# Substitutions in a minibinder against an M48B family peptidase

The target was an M48B family peptidase from Gammaproteobacteria, possibly a single domain of it.

Target sequence: MDSGNQVASKSSKYGKRLAKIAKALGNNINGTPVNYKVYMTSDVNAWAMANGCVRVYSGLMDMMNDNEIEGVLGHELGHVALGTRWLK

Starting binder sequence: SLERRVVRYFRNPRGLFRFGRLVRRMAIAQGINPDEAEREAIREARRGVRRAEREGAYEEFRREMVSAYQRMAPYLFN

Predicted complex (target, then binder):
Amino acid sequence: MDSGNQVASKSSKYGKRLAKIAKALGNNINGTPVNYKVYMTSDVNAWAMANGCVRVYSGLMDMMNDNEIEGVLGHELGHVALGTRWLK
Amino acid sequence: SLERRVVRYFRNPRGLFRFGRLVRRMAIAQGINPDEAEREAIREARRGVRRAEREGAYEEFRREMVSAYQRMAPYLFN
Repeated sequence: MDSGNQVASKSSKYGKRLAKIAKALGNNINGTPVNYKVYMTSDVNAWAMANGCVRVYSGLMDMMNDNEIEGVLGHELGHVALGTRWLK
Repeated sequence: SLERRVVRYFRNPRGLFRFGRLVRRMAIAQGINPDEAEREAIREARRGVRRAEREGAYEEFRREMVSAYQRMAPYLFN
């Protein structure tokens, strides 16, 4: 899962930012323990799996403030329809 | 600054290409034409970069891109 990616330390600026976001989101969602890590890469991406793994790329963290990142991570598979307005 | 970093990312073809690939994945999940969605996303992002640089609208562009990633998140978290 984490192979091929350098994980930011919890003491780094990225790790500290993610810790605050994780506190706001919680470490248990619907009974599933959630673990959060930052991958050190300039790409802009994030993902979460049903098994509770949440991963955020440092490139995304360099683009967004903490509330915006929380918004990216806080939604499960929702009904927010991407691209109906912006993509068209 | 945060907003200039965002513009720099999308000016780079690598950044544009990666953004397009995410939109393509979302389009497939939604049953929308993935080729068309990807091309339109790249075209709009390029247009947004040019507008930001021409008019100084860096923060507006950043907010638009953040909104796009936030809307894609539900389809990319599987």

Nothing was tested at the bench, so all structures and effects on binding are computed predictions.

Round 1. E44M was predicted to be neutral. Neither glutamate nor methionine at this helix 3 position made lasting contact with the target. Binder Arg5 lost its packing and salt bridge with target Asp62 at no evident net cost. The starting design remained the template, the best design so far and the base for the next substitution.

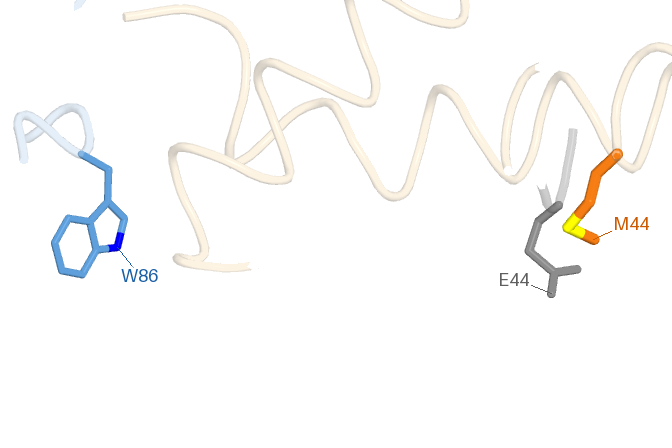
E44M near target Trp86, with the old side chain in gray, the new one in orange and the target in blue. Throughout, dashed lines are the polar contacts of just the one model drawn; the discussion ignores those that don't recur across predictions.

Round 2. Y9K and E44T together were also predicted to be neutral. In helix 1, binder Tyr9 had rested against target Val44 and Met63 and hydrogen bonded to the Val44 backbone. In a shifted pose, lysine still lay against Val44 and bonded to the backbone of target Ser42 instead, suggesting that another long side chain with a polar tip could do similar work. Binder Thr44 had no steady partner, and Arg5 again let go of target Asp62. Neither substitution was kept.

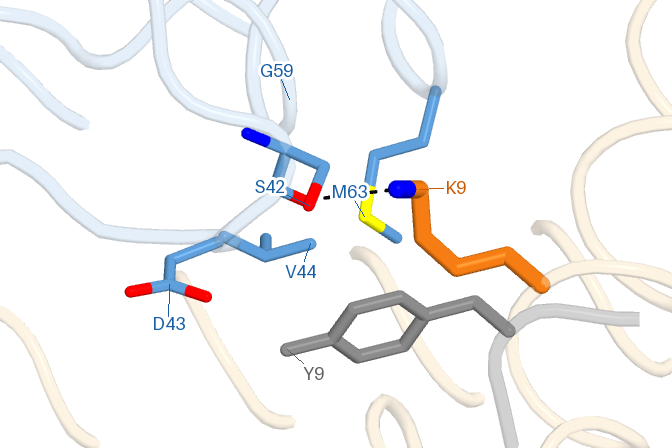
Y9K with target Ser42, Asp43, Val44, Gly59 and Met63.

Round 3. The prediction for R71A, in helix 4, was neutral, and the template stood. Neither side chain engaged the target consistently. The binder shifted, giving up the salt bridge from its Arg5 to target Asp62 and the contact of its Phe77 with target Ala46, so neither interaction appeared essential.

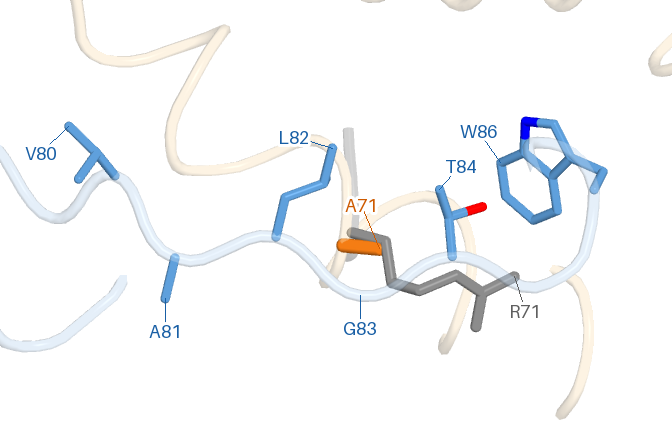
R71A beside target residues Val80 to Thr84 and Trp86.

Round 4. A68P was predicted to be strongly deleterious and was discarded. Binder Ala68 had no persistent target contact, yet the proline variant could not be placed reliably on the target. Proline lacks the amide hydrogen that a helix needs, so it probably distorted helix 4 between two of the binder's contact residues, Val66 and Tyr69.

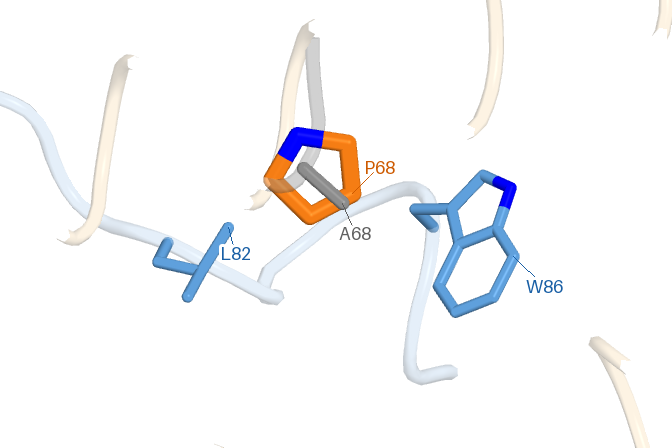
A68P laid onto the template's pose, with target Leu82 and Trp86.

Round 5. Y69Q came out as deleterious in the prediction and was dropped. From helix 4, the binder's Tyr69 ring had sat against target Val44, Met63 and Met64, whereas with glutamine the binding mode was uncertain. A smaller, polar side chain was presumably a poor cover for that hydrophobic patch.

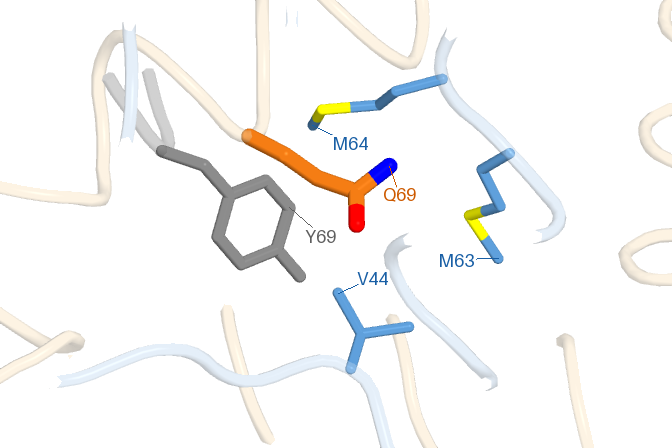
Y69Q with target Val44, Met63 and Met64.

Round 6. Pairing L22F with N78T had a neutral predicted effect, leaving the template unchanged. In helix 2, binder Leu22 had only grazed target Val44 and Asn45, and phenylalanine grazed just Val44. At the binder's C terminus, threonine lost the faint contact of Asn78 with target Ala48. As the pose moved, binder Tyr9 gained a hydrogen bond to the target Ser42 backbone, binder Phe77 traded target Ala46 for His79, and binder Arg5 left target Asp62. These gains and losses may have cancelled.

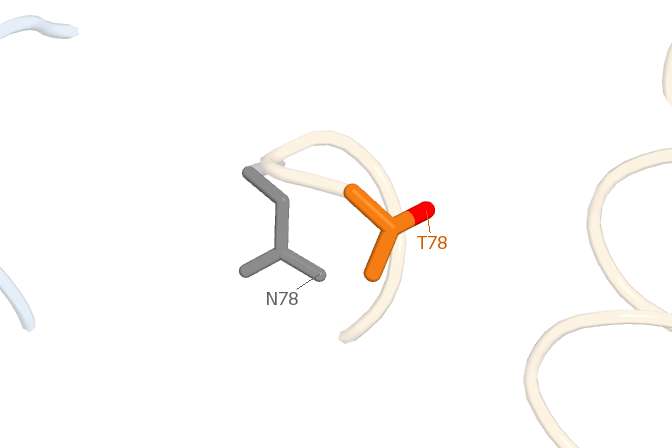
N78T, with the old binder laid onto the new pose and no target residue close enough to draw.

Round 7. N78Q was predicted to be beneficial, and the variant became the template. Where asparagine had merely brushed target Ala48, binder Gln78 formed a backbone-to-backbone hydrogen bond with this strand residue. Because the bond used main-chain atoms, glutamine probably helped indirectly, by letting the tail settle against the strand in a way that asparagine and threonine had not. Binder Tyr9 and Leu22 also gained packing against target Asp43 and Asn45, respectively, while binder Phe77 lost target Ala46.

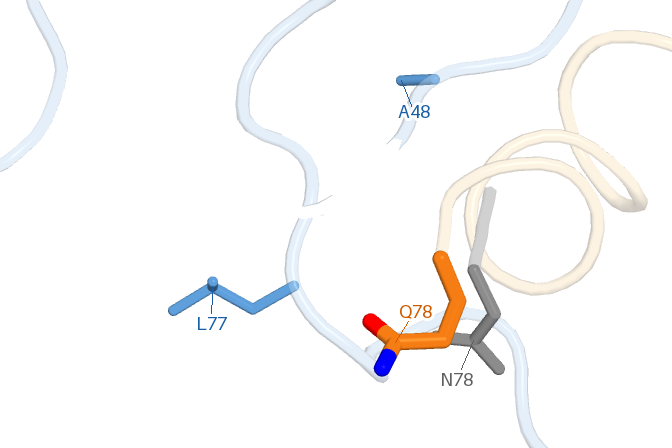
N78Q with target Ala48 and Leu77.

Round 8. For Y9I the predicted effect was deleterious, so tyrosine stayed. Binder Tyr9 had leaned on target Asp43 and Val44 and bonded to the Val44 backbone, but isoleucine only skimmed target Val44, Gly59 and Met63. Farther away, binder Gln70 and Gln78 lost their bonds to the backbones of target Glu68 and Ala48, and binder Ala73 came off target Val72. Unlike tyrosine or lysine, isoleucine is short and has no side-chain hydrogen bond donor, which may explain the difference.

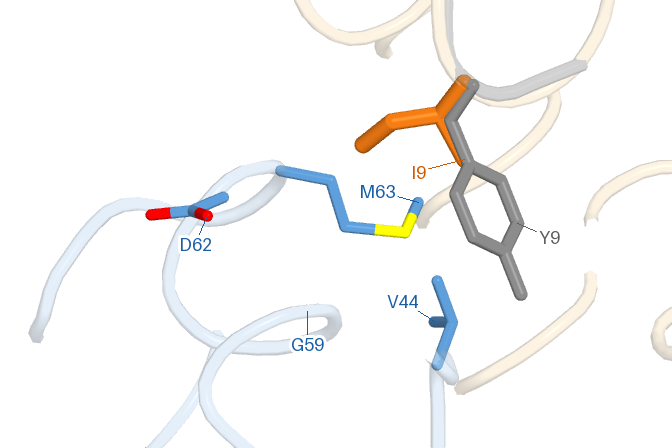
Y9I, with the old binder laid onto the new pose beside target Val44, Gly59, Asp62 and Met63.

Round 9. L2R, at the start of helix 1, was predicted to be beneficial and joined N78Q in the template. Leucine had contacted only target Met63. Arginine stretched along target Met63, Met64 and Asn65 and hydrogen bonded to the Asp62 backbone. These additions apparently outweighed any repulsion from target Arg17 close by.

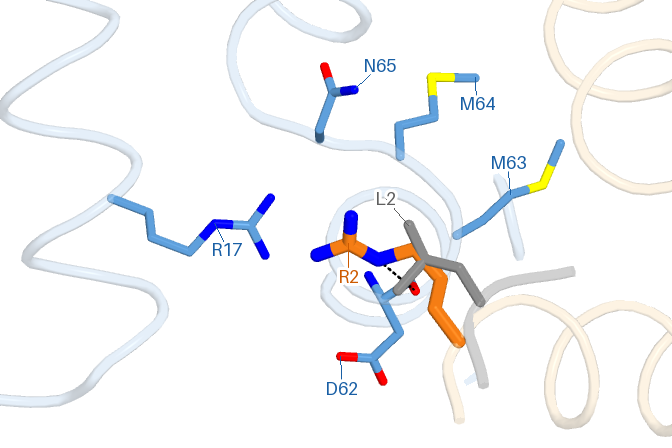
L2R with target Arg17, Asp62, Met63, Met64 and Asn65.

Round 10. E36R was neutral in the prediction and was not retained. It reversed a charge on helix 3, but neither residue held a contact with the target, which probably explains the indifference.

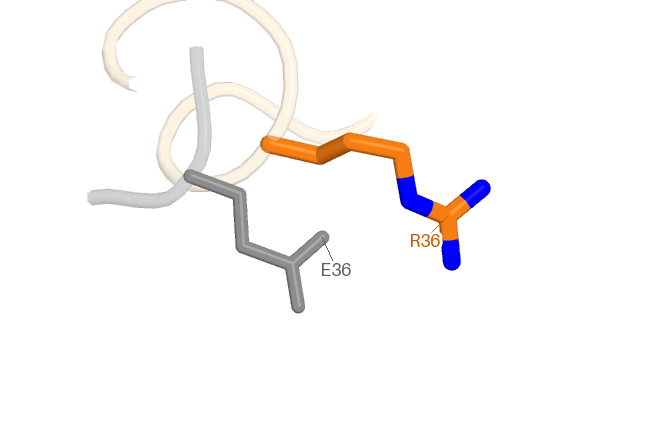
E36R, with no target residue near enough to be shown.

Round 11. The combination of E55Y and P74L was predicted to be neutral, and the template was unchanged. Binder position 55, in helix 3, had no stable target partner before or after. In helix 4, binder Pro74 had made a glancing contact with target Glu76 that leucine did not maintain, so there seemed to be little to lose in this pose.

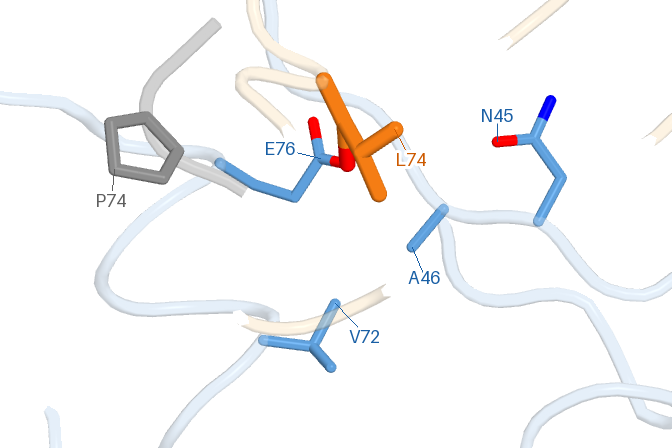
P74L, with the old binder laid onto the new pose near target Asn45, Ala46, Val72 and Glu76.

Round 12. R2H with F77Y gave a neutral prediction, and neither was carried forward. Binder His2 kept the hydrogen bond to the target Asp62 backbone, while shedding both arginine's packing and its close approach to the like charge of target Arg17. In the binder's tail, Phe77 had lain against target Trp47 and Glu76, whereas tyrosine lay against His79 and Arg85. A backbone bond at one site and an aromatic ring at the other may have sufficed, although opposing effects could not be excluded.

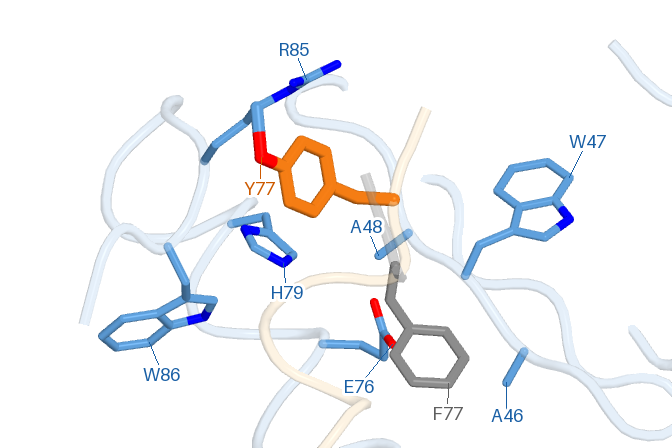
F77Y among target residues including Trp47, Glu76, His79 and Arg85.

Round 13. A strongly deleterious effect was predicted for M65E, which was rejected. Binder Met65, in helix 4, had only light contact with target Met63, yet glutamate left the binder without a dependable placement. That small contact alone did not account for the result. A charge in largely nonpolar surroundings, or repulsion from target Glu68, might have been responsible.

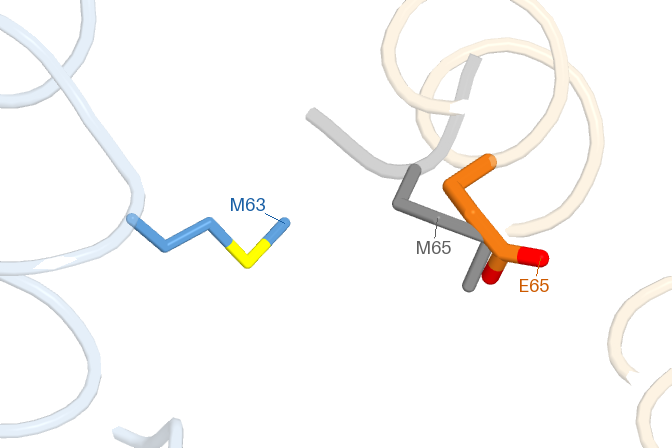
M65E laid onto the template's pose, next to target Met63.

Round 14. R18Q and F77N were jointly predicted to be deleterious and were set aside. In helix 2, binder Gln18 still touched target Asp43 but could not replace arginine's salt bridge. Binder Asn77 gave up the ring's contact with target Trp47, instead packing against and hydrogen bonding to target Glu76 and His79, with a further bond to the Ala48 backbone. Binder Tyr69 also lost a hydrogen bond to the target Val44 backbone. The new polar contacts evidently did not repay the losses, but the cost could not be assigned to either substitution alone.

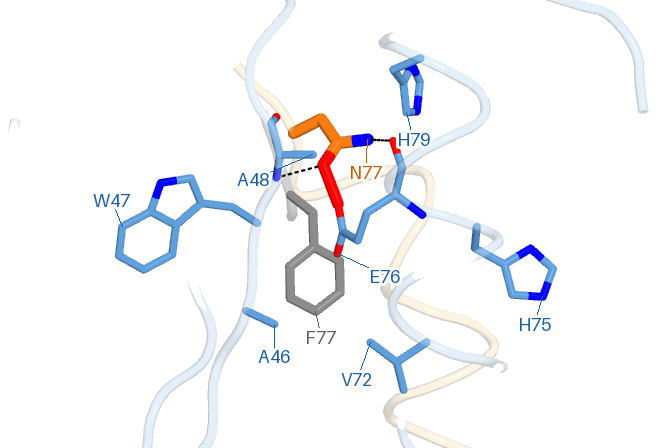
F77N among target residues including Trp47, Ala48, Glu76 and His79.

Round 15. R62K was predicted to be strongly deleterious, and the template kept its arginine. From helix 4, binder Arg62 had both formed a salt bridge with target Glu68 and hydrogen bonded to the target Met63 backbone. Lysine preserved only the salt bridge. Binder Tyr9 also came off target Asp43, and binder Tyr69 lost its bond to the target Val44 backbone. Charge alone therefore seemed insufficient, and the branched guanidinium group may have steadied the interface by holding both partners at once.

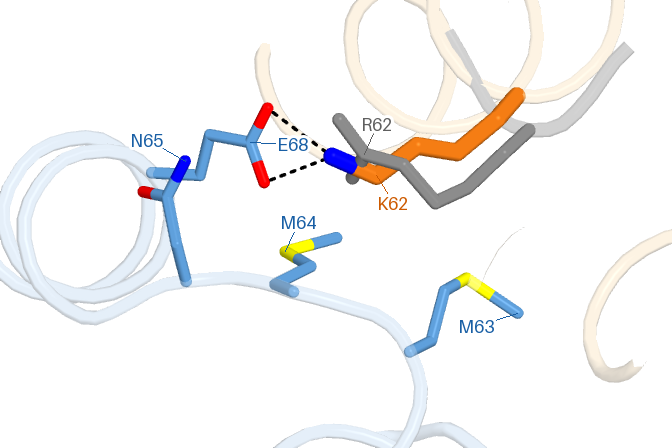
R62K with target Met63, Met64, Asn65 and Glu68.

Round 16. Together, V6A and N33D were predicted to be beneficial, and both entered the template. In helix 1, binder Ala6 sat against target Met63 as valine had, while loop position 33 made no steady contact in either form. Binder Arg5 regained its packing and salt bridge with target Asp62, binder Arg2 moved its hydrogen bond from the backbone of target Asp62 to that of Met64, and binder Tyr69 lost contact with target Met63. The smaller alanine may have let helix 1 seat differently, but neither substitution was tried alone.

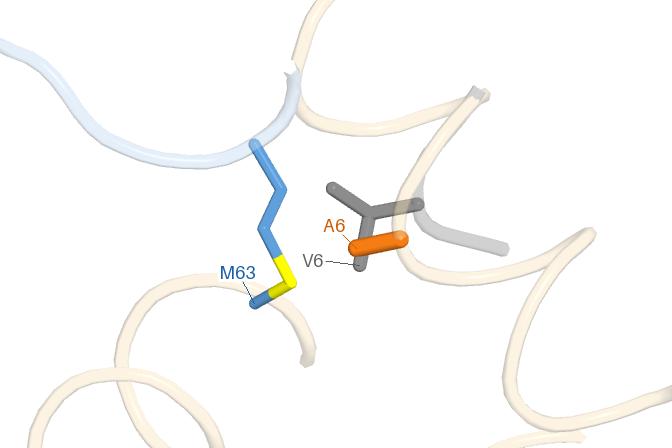
V6A beside target Met63.

Round 17. The prediction for A45V with F77P was strongly deleterious, and both were discarded. In this template, binder Phe77 had nestled among target Ala48, Met49, Ala50, His79, Val80 and Thr84, whereas proline scarcely reached Ala48. Binder Gln78 lost its contact with target Trp47 and its backbone bond to Ala48, and binder Gln70 lost its bond to the target Glu68 backbone. Removing the aromatic ring and constraining the tail was the likelier cause. Binder position 45 had no lasting target contact either way, though valine could have disturbed helix 3.

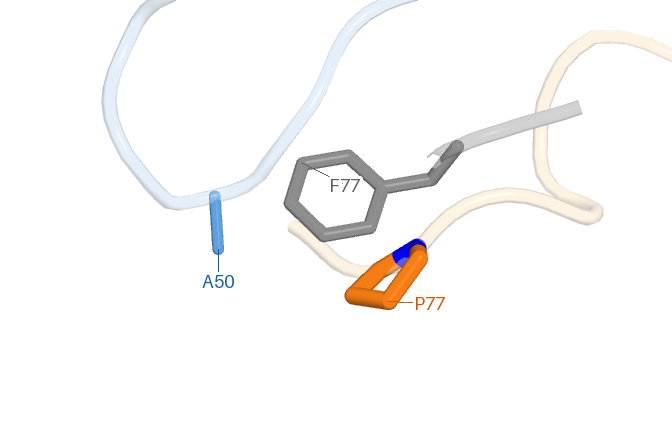
F77P, with the old binder laid onto the new pose near target Ala50.

Round 18. E36R combined with S67R was predicted to be neutral, and neither was adopted. These binder positions, in helices 3 and 4, made no sustained contact with the target before or after, so the added positive charge apparently found no partner.

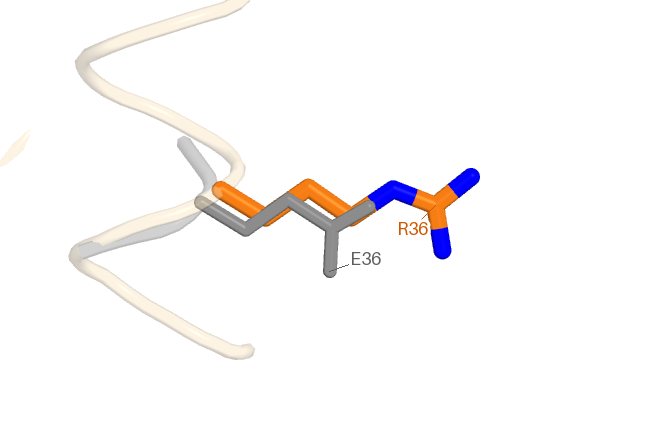
E36R, with no target residue within drawing distance.

The best design was the round 16 template, carrying L2R, V6A, N33D and N78Q. It was predicted to be far better than the starting binder, and its interface was modelled with confidence.

Final binder sequence: SRERRAVRYFRNPRGLFRFGRLVRRMAIAQGIDPDEAEREAIREARRGVRRAEREGAYEEFRREMVSAYQRMAPYLFQ

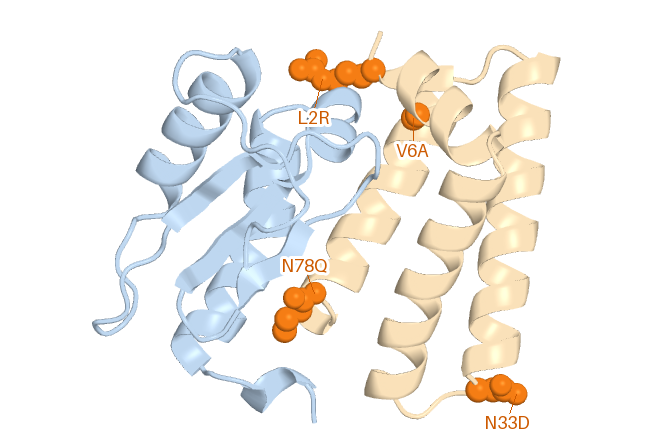
The whole final complex, with the target in pale blue, the binder in pale orange and side chains that differ from the start as orange spheres.

The predictions favored a binder that covered the target's hydrophobic Val44, Met63 and Met64 and hydrogen bonded to the backbone around them. Binder Ala6, Tyr9, Phe10, Val66 and Tyr69 supplied the cover, with an aromatic ring preferred over glutamine at position 69. Position 62 called for arginine, linking target Glu68 to the Met63 backbone. Position 9 appeared to need a long side chain able to donate a hydrogen bond, and position 2 a polar one that reached the target backbone. Alanine at position 6 was favored in company with binder Asp33. Around this patch, binder Arg5 paired with target Asp62, although that bridge seemed dispensable, and binder Arg14 and Arg18 paired with target Asp43.

At the binder's C terminus, the predictions favored an aromatic residue at position 77 and glutamine at 78, whose backbone bonded to target Ala48. Nearby, binder Ala73 and Pro74 rested on the target helix bearing Val72, His75 and His79. The changes to avoid were proline at binder position 68, glutamate at 65, lysine at 62, glutamine at 69 and isoleucine at 9. Losing the aromatic ring at 77 or the charge at 18 also looked unfavorable, though that evidence came only from paired substitutions. The changes tried at binder positions 36, 44, 55, 67 and 71, none of which held the target, offered no predicted gain.